Swapping side chains on a minibinder against a viral nucleotide modification associated domain

The target is a nucleotide modification associated domain-containing protein from a prokaryotic dsDNA virus.

Target sequence: MTDQTFHTALKEMAELHDKKNLDYGTDEDPFANVRASEEFGIPAWLGAIVRANDKMSRLKTFAKKRQLANESVEDSLLDLANYAVIALVLYRQAEAIHGREAPEVNG

Starting binder, 87 residues: GSEEMIKLLKKLKPKLFSEESKEIVDEIIDYIKKNDIDNPKVKQLVDNLDLSVLIMKYVEGDPEKMEKGKEKFSKLIDKIYELVKNN

Predicted complex (target, then binder):
């Protein structure tokens, strides 16, 4: 059974990501703002996790107070989900680079 | 328009890497959203400022990273201030 509502949410996530890239990305690197964590010695995928954790904290505030002052619960959920996907993409990119540099693994 | 942003930046500058810093950065982000500010450079710098505040607790055990972070934070505030002041 196909869950159409789940797939619709995924499309909303992609659209939000594309919109933010128009605002924050560069032609050379759509993840430029996410990679800023590297200036602090923190891998980019962990920088995405730091941002996701902030969104989770906002959701915890809603659970306690039943209100968010400056954004909707939906916005926080969509941002949290997108940062997790961004972290996955960046993690895979980092693993591909390390894999090229690592000695061959004998199994 | 710009006076509220300038007030927030001046309030933020002396509070480097404190819990109060996060609250003020959140107010700046809300101001940008509420007023539909569509300056990509301001948005980028504010987003970097937000990351700087969020990441402080993950590097506070490393004096060299903390010092670099404080310098970056201060420079980001100055850059945003100049962009907003000239508007």
């Amino acid at each position: 059974m196909t869950d159409q509502t789940f797939h619709t949410a995924l499309k909303e996530m992609a659209e939000l990501h594309d919109k933010k890239n128009l605002d924050y990305g560069t032609d050379e690197d759509p993840f430029a703002n996410v990679r800023a964590s590297e200036e602090f010695g923190i891998p980019a995928w962990l920088g995405a996790i730091v941002r996701a954790n902030d969104k989770m904290s906002r959701l915890k505030t809603f659970a306690k107070k039943r209100q968010l002052a400056n954004e909707s619960v939906e916005d926080s959920l969509l941002d949290l989900a997108n940062y997790a996907v961004i972290a996955l993409v960046l993690y895979r990119q980092a693993e591909a680079i390390h894999g090229r540099e690592a000695p061959e693994v004998n199994g | 328009g710009s006076e509220e942003m300038i007030k927030l930046l001046k309030k933020l500058k002396p509070k480097l890497f404190s819990e109060e810093s996060k609250e003020i950065v959140d107010e700046i982000i809300d101001y940008i959203k509420k007023n539909d500010i569509d300056n990509p450079k301001v948005k980028q710098l504010v987003d970097n400022l937000d990351l700087s505040v969020l990441i402080m607790k993950y590097v506070e055990g490393d004096p060299e990273k903390m010092e670099k972070g404080k310098e970056k934070f201060s420079k980001l505030i100055d850059k945003i201030y100049e962009l907003v002041k000239n508007n």

The site is mostly helical. Target F40, I42 and V50 form a hydrophobic patch, with E39 at its edge. Nearby are Y24, N33 and a charged stretch that includes R51, D54 and R58. The binder lays its third helix across this surface, flanked by its second and fourth. All structures and binding outcomes here are predictions, with no experimental affinity data behind them.

Round 1. In the model, L51N renders the binder far less sticky than the starting design. Binder L51, in helix 3, packs against target A36, S37 and R51. The asparagine variant cannot be docked with confidence, perhaps because nothing makes up for the lost nonpolar packing.

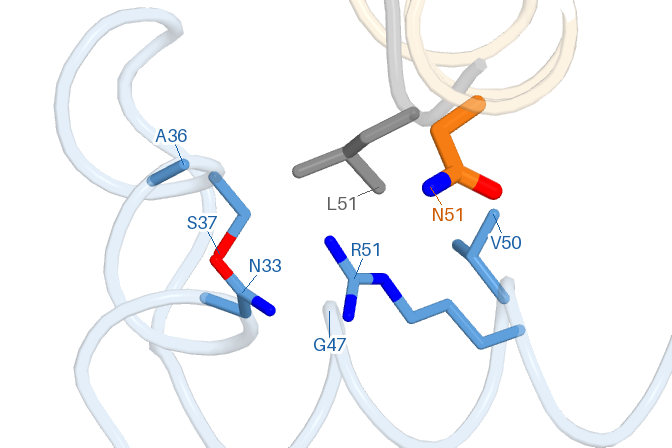
L51N near target A36, S37 and R51, with the old side chain gray, the new one orange and target residues blue. The close-ups each come from a single predicted structure, whose polar contacts are dashed; the text counts only contacts that most of the models share.

Round 2. The model estimates that L54Y sharply diminishes binding. Binder L54, also in helix 3, rests against target D54. A tyrosine ring may be too bulky there, though no reliable complex emerges to check this.

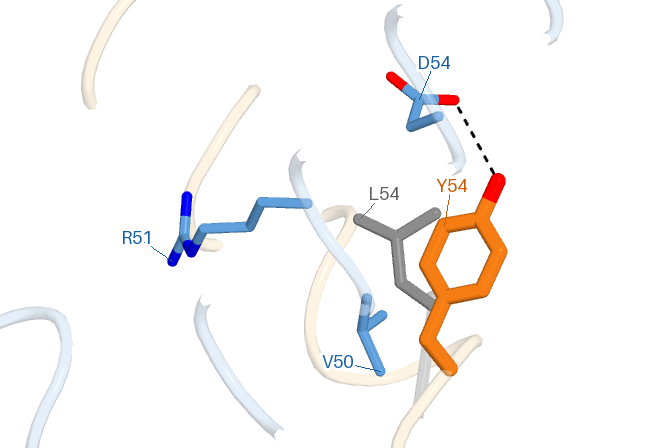
L54Y beside target V50, R51 and D54.

Round 3. For Q44Y, the model expects binding to fall. Binder Q44, early in helix 3, lies against target Y24 and hydrogen-bonds to its backbone. Tyrosine lacks that flexible amide, a possible cause, but the variant's placement is uncertain.

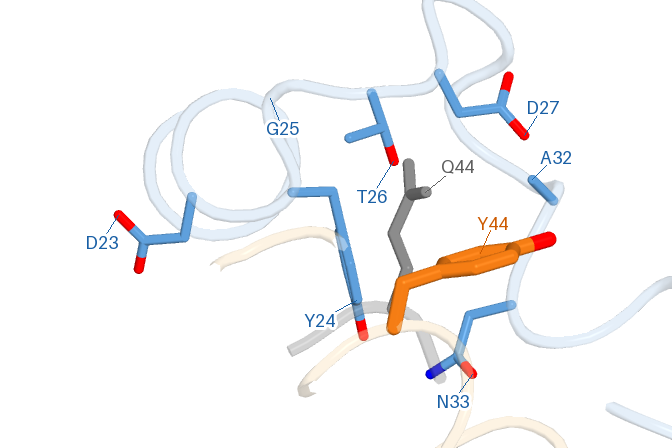
Q44Y near target D23, Y24 and N33.

Round 4. Together, L54K, I55D and Y58I probably leave the binder holding much less tightly. Binder L54 meets target D54, I55 meets S37, F40 and I42, and Y58 covers V50 while hydrogen-bonding to N53. No dependable pose remains. Putting charge against the hydrophobic patch is likely costly, but the swaps cannot be separated, and the starting design remains the current lead.

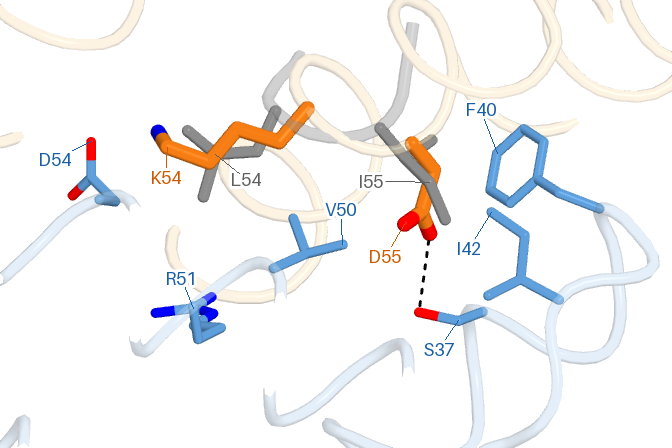
I55D and L54K near target F40, I42, V50 and D54.

Round 5. L51N with K68H renders the modelled binder stickier, and both swaps enter the current lead. Binder N51 gives up packing on target A36 and S37, stays against R51 and hydrogen-bonds to the N33 backbone. In helix 4, K68 has no lasting contact, whereas H68 hydrogen-bonds to target E39 and packs on F40. Since L51N alone fares badly, the histidine appears to make the difference, its polar ring suiting a spot between an acid and an aromatic.

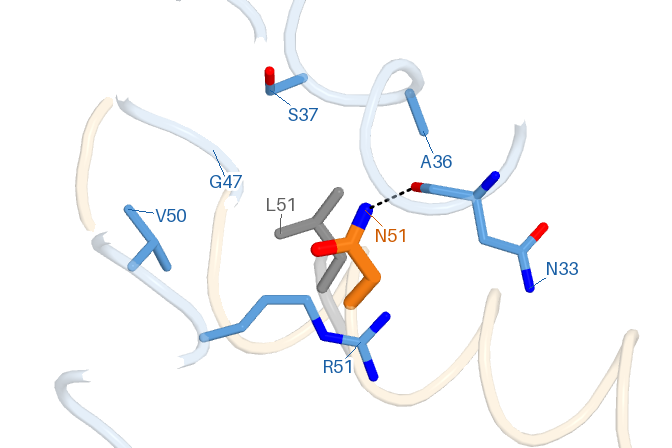
L51N near target N33, A36, S37 and R51.

Round 6. The model estimates that N48S, I55M and E60K boost binding, and all three carry forward. Binder N48 only grazes target N33 and A36, while the shorter S48 hydrogen-bonds to N33. M55 keeps the isoleucine's contacts and reaches on to target G47 and V50. Loop position 60 stays clear of the target, and binder N51 loses its backbone hydrogen bond. Fuller coverage of the patch is a plausible gain, though no swap is isolated.

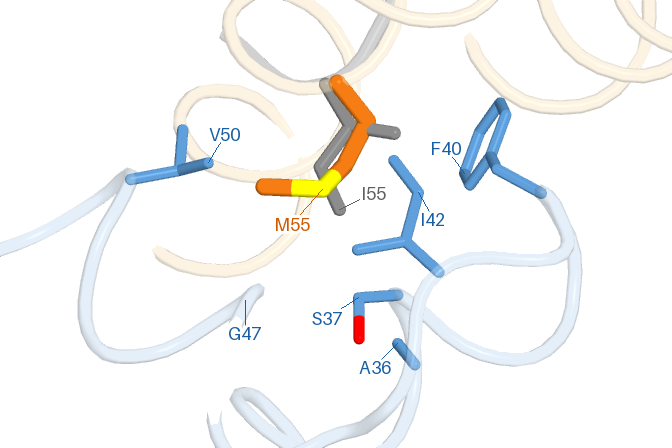
I55M among target S37, F40, I42, G47 and V50.

Round 7. For N51V, K65G and H68E, the model expects binding to fall steeply, and it finds no convincing pose. In the current lead, N51 packs on target R51, K65 and H68 both lean on F40, and H68 bonds to E39. Glycine removes a packing side chain and glutamate would face another acid, so either could contribute.

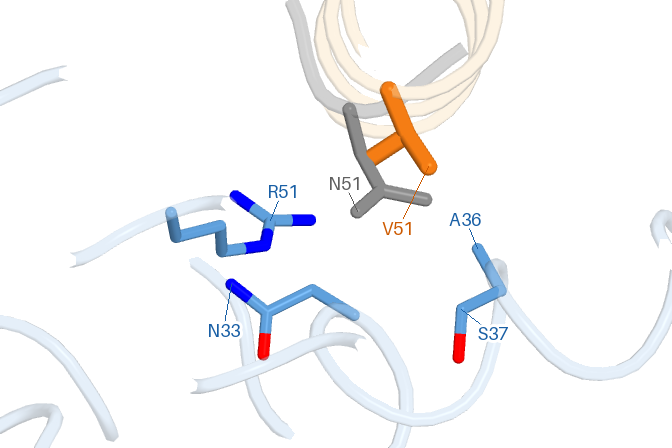
N51V near target N33, A36, S37 and R51.

Round 8. S52N probably leaves the binder holding more tightly, and it joins the current lead. Serine and asparagine alike only brush target F40 from helix 3. Farther off, binder Q44 regains its hydrogen bond to the target Y24 backbone, but the local contacts do not explain the gain.

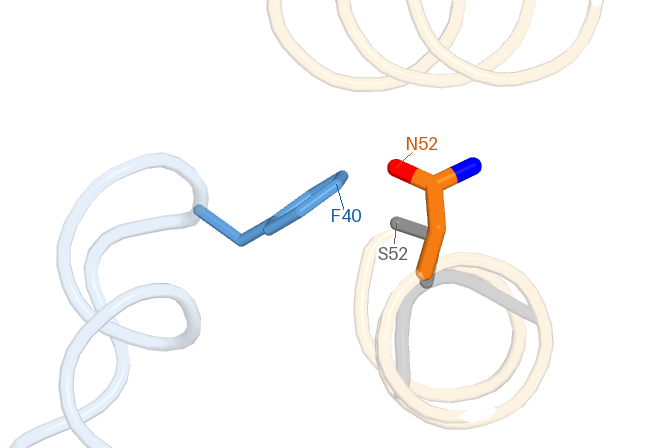
S52N beside target F40.

Round 9. In the model, K34E renders the binder about as sticky as before and is not kept. Binder K34, in helix 2, skims target N70, and glutamate makes no lasting contact. The position seems too peripheral for its charge to matter. Binder Q44 loses its bond to Y24 at no evident cost.

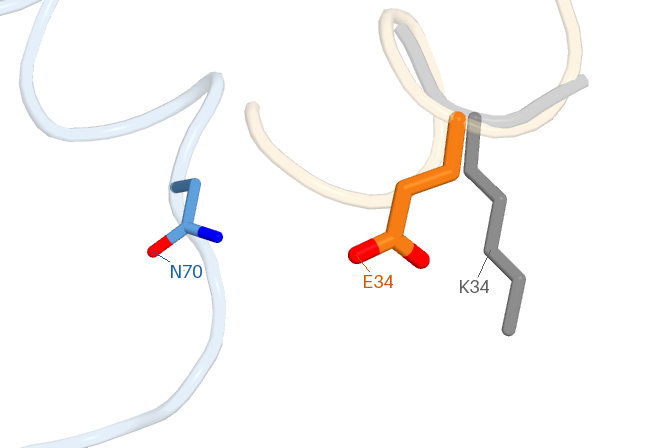
K34E near target N70.

Round 10. The model estimates that K72R leaves binding essentially unchanged, so the lysine stays. Either residue forms a salt bridge from helix 4 to target E39, suggesting that the positive charge matters more than its shape.

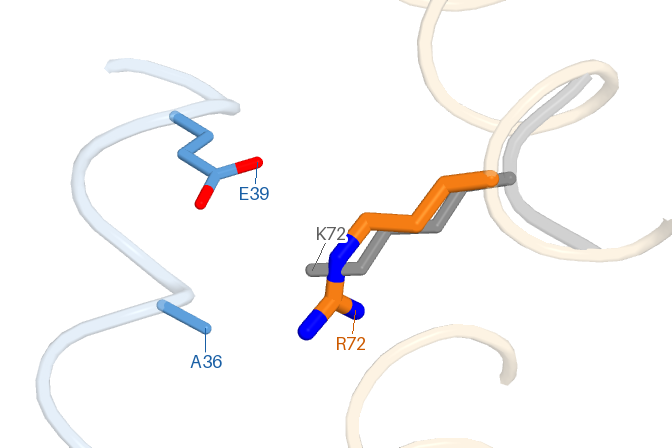
K72R near target A36 and E39.

Round 11. For S48N, D50K and N52M, the model expects a large fall in binding. Binder position 48 loses its hydrogen bond to target N33, and M52 still only brushes F40. K50 turns a repulsion with target D54 into a salt bridge, but sits near the positive R58. Binder D30 loses its bridge to R58, and M55 slips off F40 and G47. One new charge pair apparently cannot offset these losses.

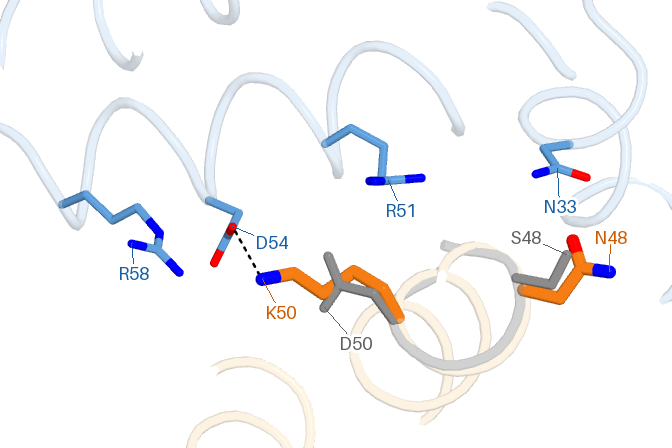
D50K and S48N near target N33, R51, D54 and R58.

Round 12. D30E with D47G probably leaves the binder holding far less tightly. In helix 2, D30 bridges to target R58, whereas E30 has no stable partner. In helix 3, D47 packs on target Y24, hydrogen-bonds to N33 and pairs with R51. Glycine gives up nearly all of that and may also loosen the helix.

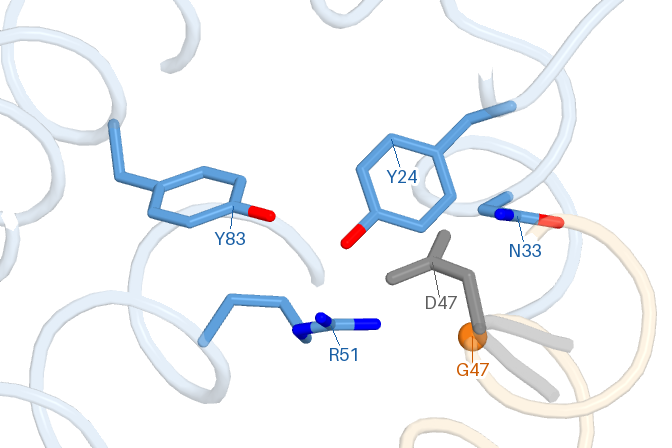
D47G near target Y24, N33 and R51.

Round 13. D47E, M55L and K65E render the modelled binder much less sticky. Binder E47 keeps target Y24 and R51 but misses N33. L55 no longer reaches I42 or G47, and E65 only grazes F40 and the like-charged E39. Binder Q44 also comes away from Y24. Even conservative swaps can shed contacts, though the cost here cannot be apportioned.

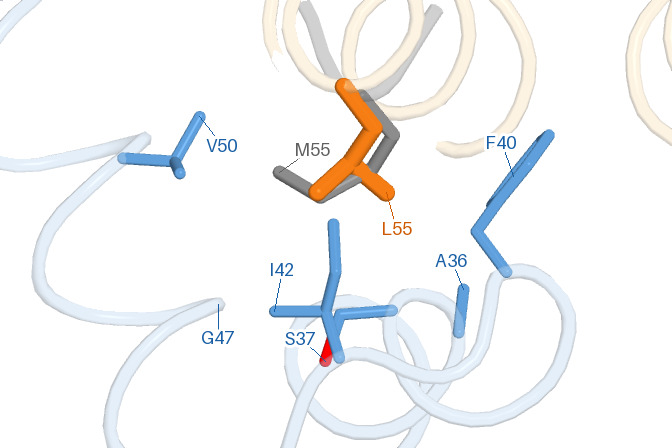
M55L among target S37, F40, I42, G47 and V50.

Round 14. The model estimates that N52D makes little difference to binding, and it is not adopted. The aspartate settles against target F40, while binder Q44 trades its bond to Y24 for one to N33. Position 52 seems to accept either an amide or an acid of this size.

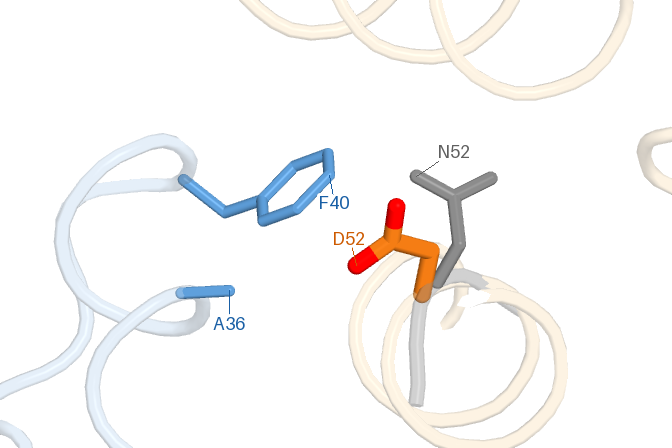
N52D near target A36 and F40.

Round 15. For D47N with M56S, the model expects binding to fall. Neutral N47 replaces the salt bridge to target R51 with a hydrogen bond and loses N33. Binder M56, in helix 3, packs on target F40, but serine falls short. Either loss could matter, and new contacts to F40 from binder F17 and K65 do not appear to compensate.

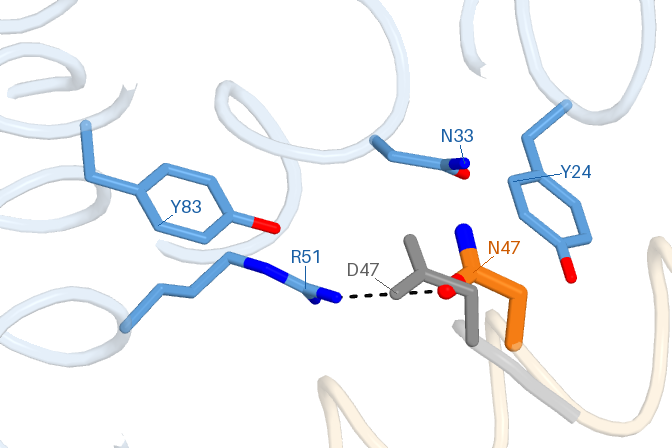
D47N near target Y24, N33 and R51.

Round 16. K34W with M55T probably leaves the binder holding less tightly. Tryptophan merely skims target N70, as lysine does. Binder T55 keeps F40 but loses S37, I42, G47 and V50, making the short, polar threonine the likelier cause.

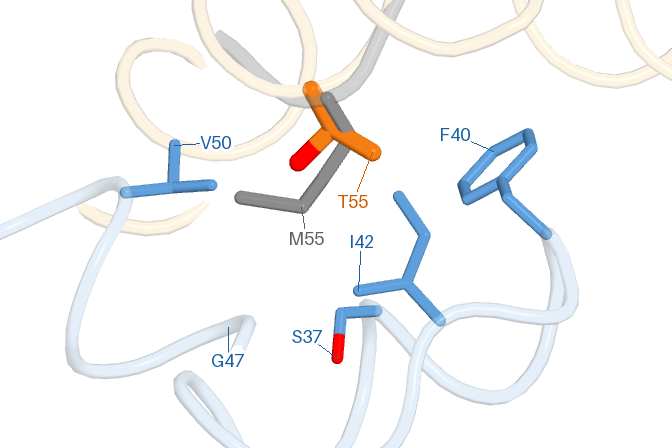
M55T among target S37, F40, I42, G47 and V50.

Round 17. In the model, N51T with K65G renders the binder far less sticky. Binder T51 hydrogen-bonds to target R51 in place of packing on it. G65 scarcely meets F40, and binder M56 leaves that ring too. Thinner cover over F40 may be responsible, although K65G is never tried alone.

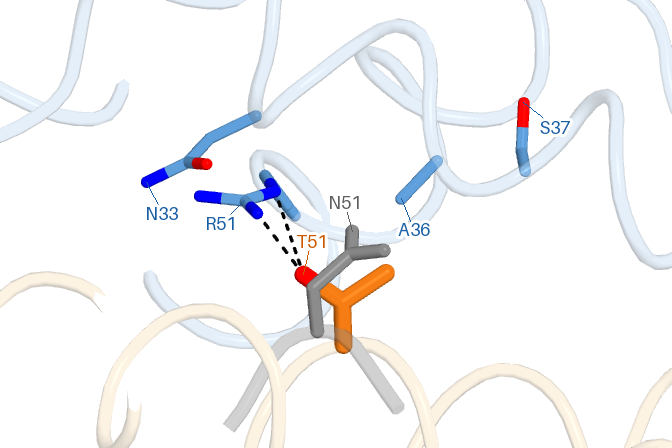
N51T near target N33, A36, S37 and R51.

Round 18. The model estimates that D47N, H68P and K72R greatly diminish binding. Binder N47 hydrogen-bonds to target N33 and R51 but loses the salt bridge and Y24. P68 abandons E39 and F40 and may distort helix 4, while S48 loses N33. R72 keeps its bridge to E39 and is neutral alone, which points to the other two swaps.

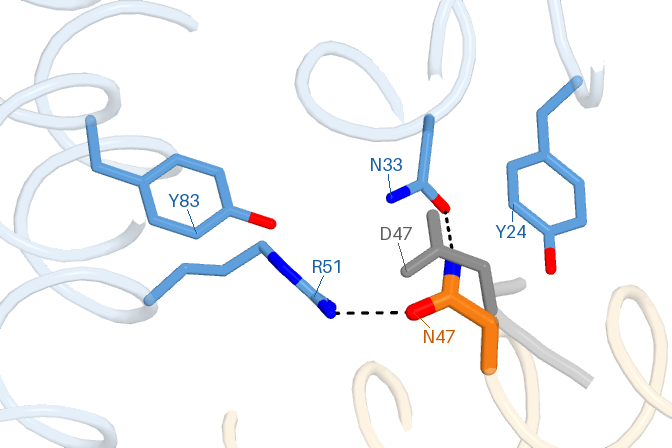
D47N beside target Y24, N33 and R51.

The best design is the lead from round 8, carrying N48S, L51N, S52N, I55M, E60K and K68H. It has a confidently modelled interface and is predicted to bind far better than the start.

Final sequence: GSEEMIKLLKKLKPKLFSEESKEIVDEIIDYIKKNDIDNPKVKQLVDSLDNNVLMMKYVKGDPEKMEHGKEKFSKLIDKIYELVKNN

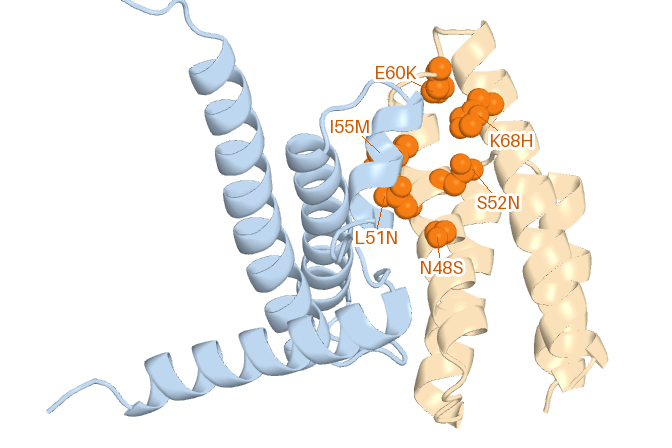
The final complex, with the target pale blue, the binder pale orange and side chains that differ from the start as orange spheres.

The predictions favor a binder that covers the hydrophobic patch and meets the polar residues around it. That means a long, flexible nonpolar side chain such as methionine at binder 55, with M56 and K65 against target F40 and Y58 over V50. At the edge, they favor H68 between target E39 and F40, and lysine or arginine at 72. Along helix 3, the preferred set is Q44 against target Y24, aspartate at 47 for N33 and R51, serine at 48, asparagine or aspartate at 52 and leucine at 54. Binder N51 is supported only alongside H68.

The predictions disfavor tyrosine at 44 or 54. On the weaker evidence of combined swaps, they also disfavor short or charged residues at 55, lysine at 50, and replacing D47, K65 or H68.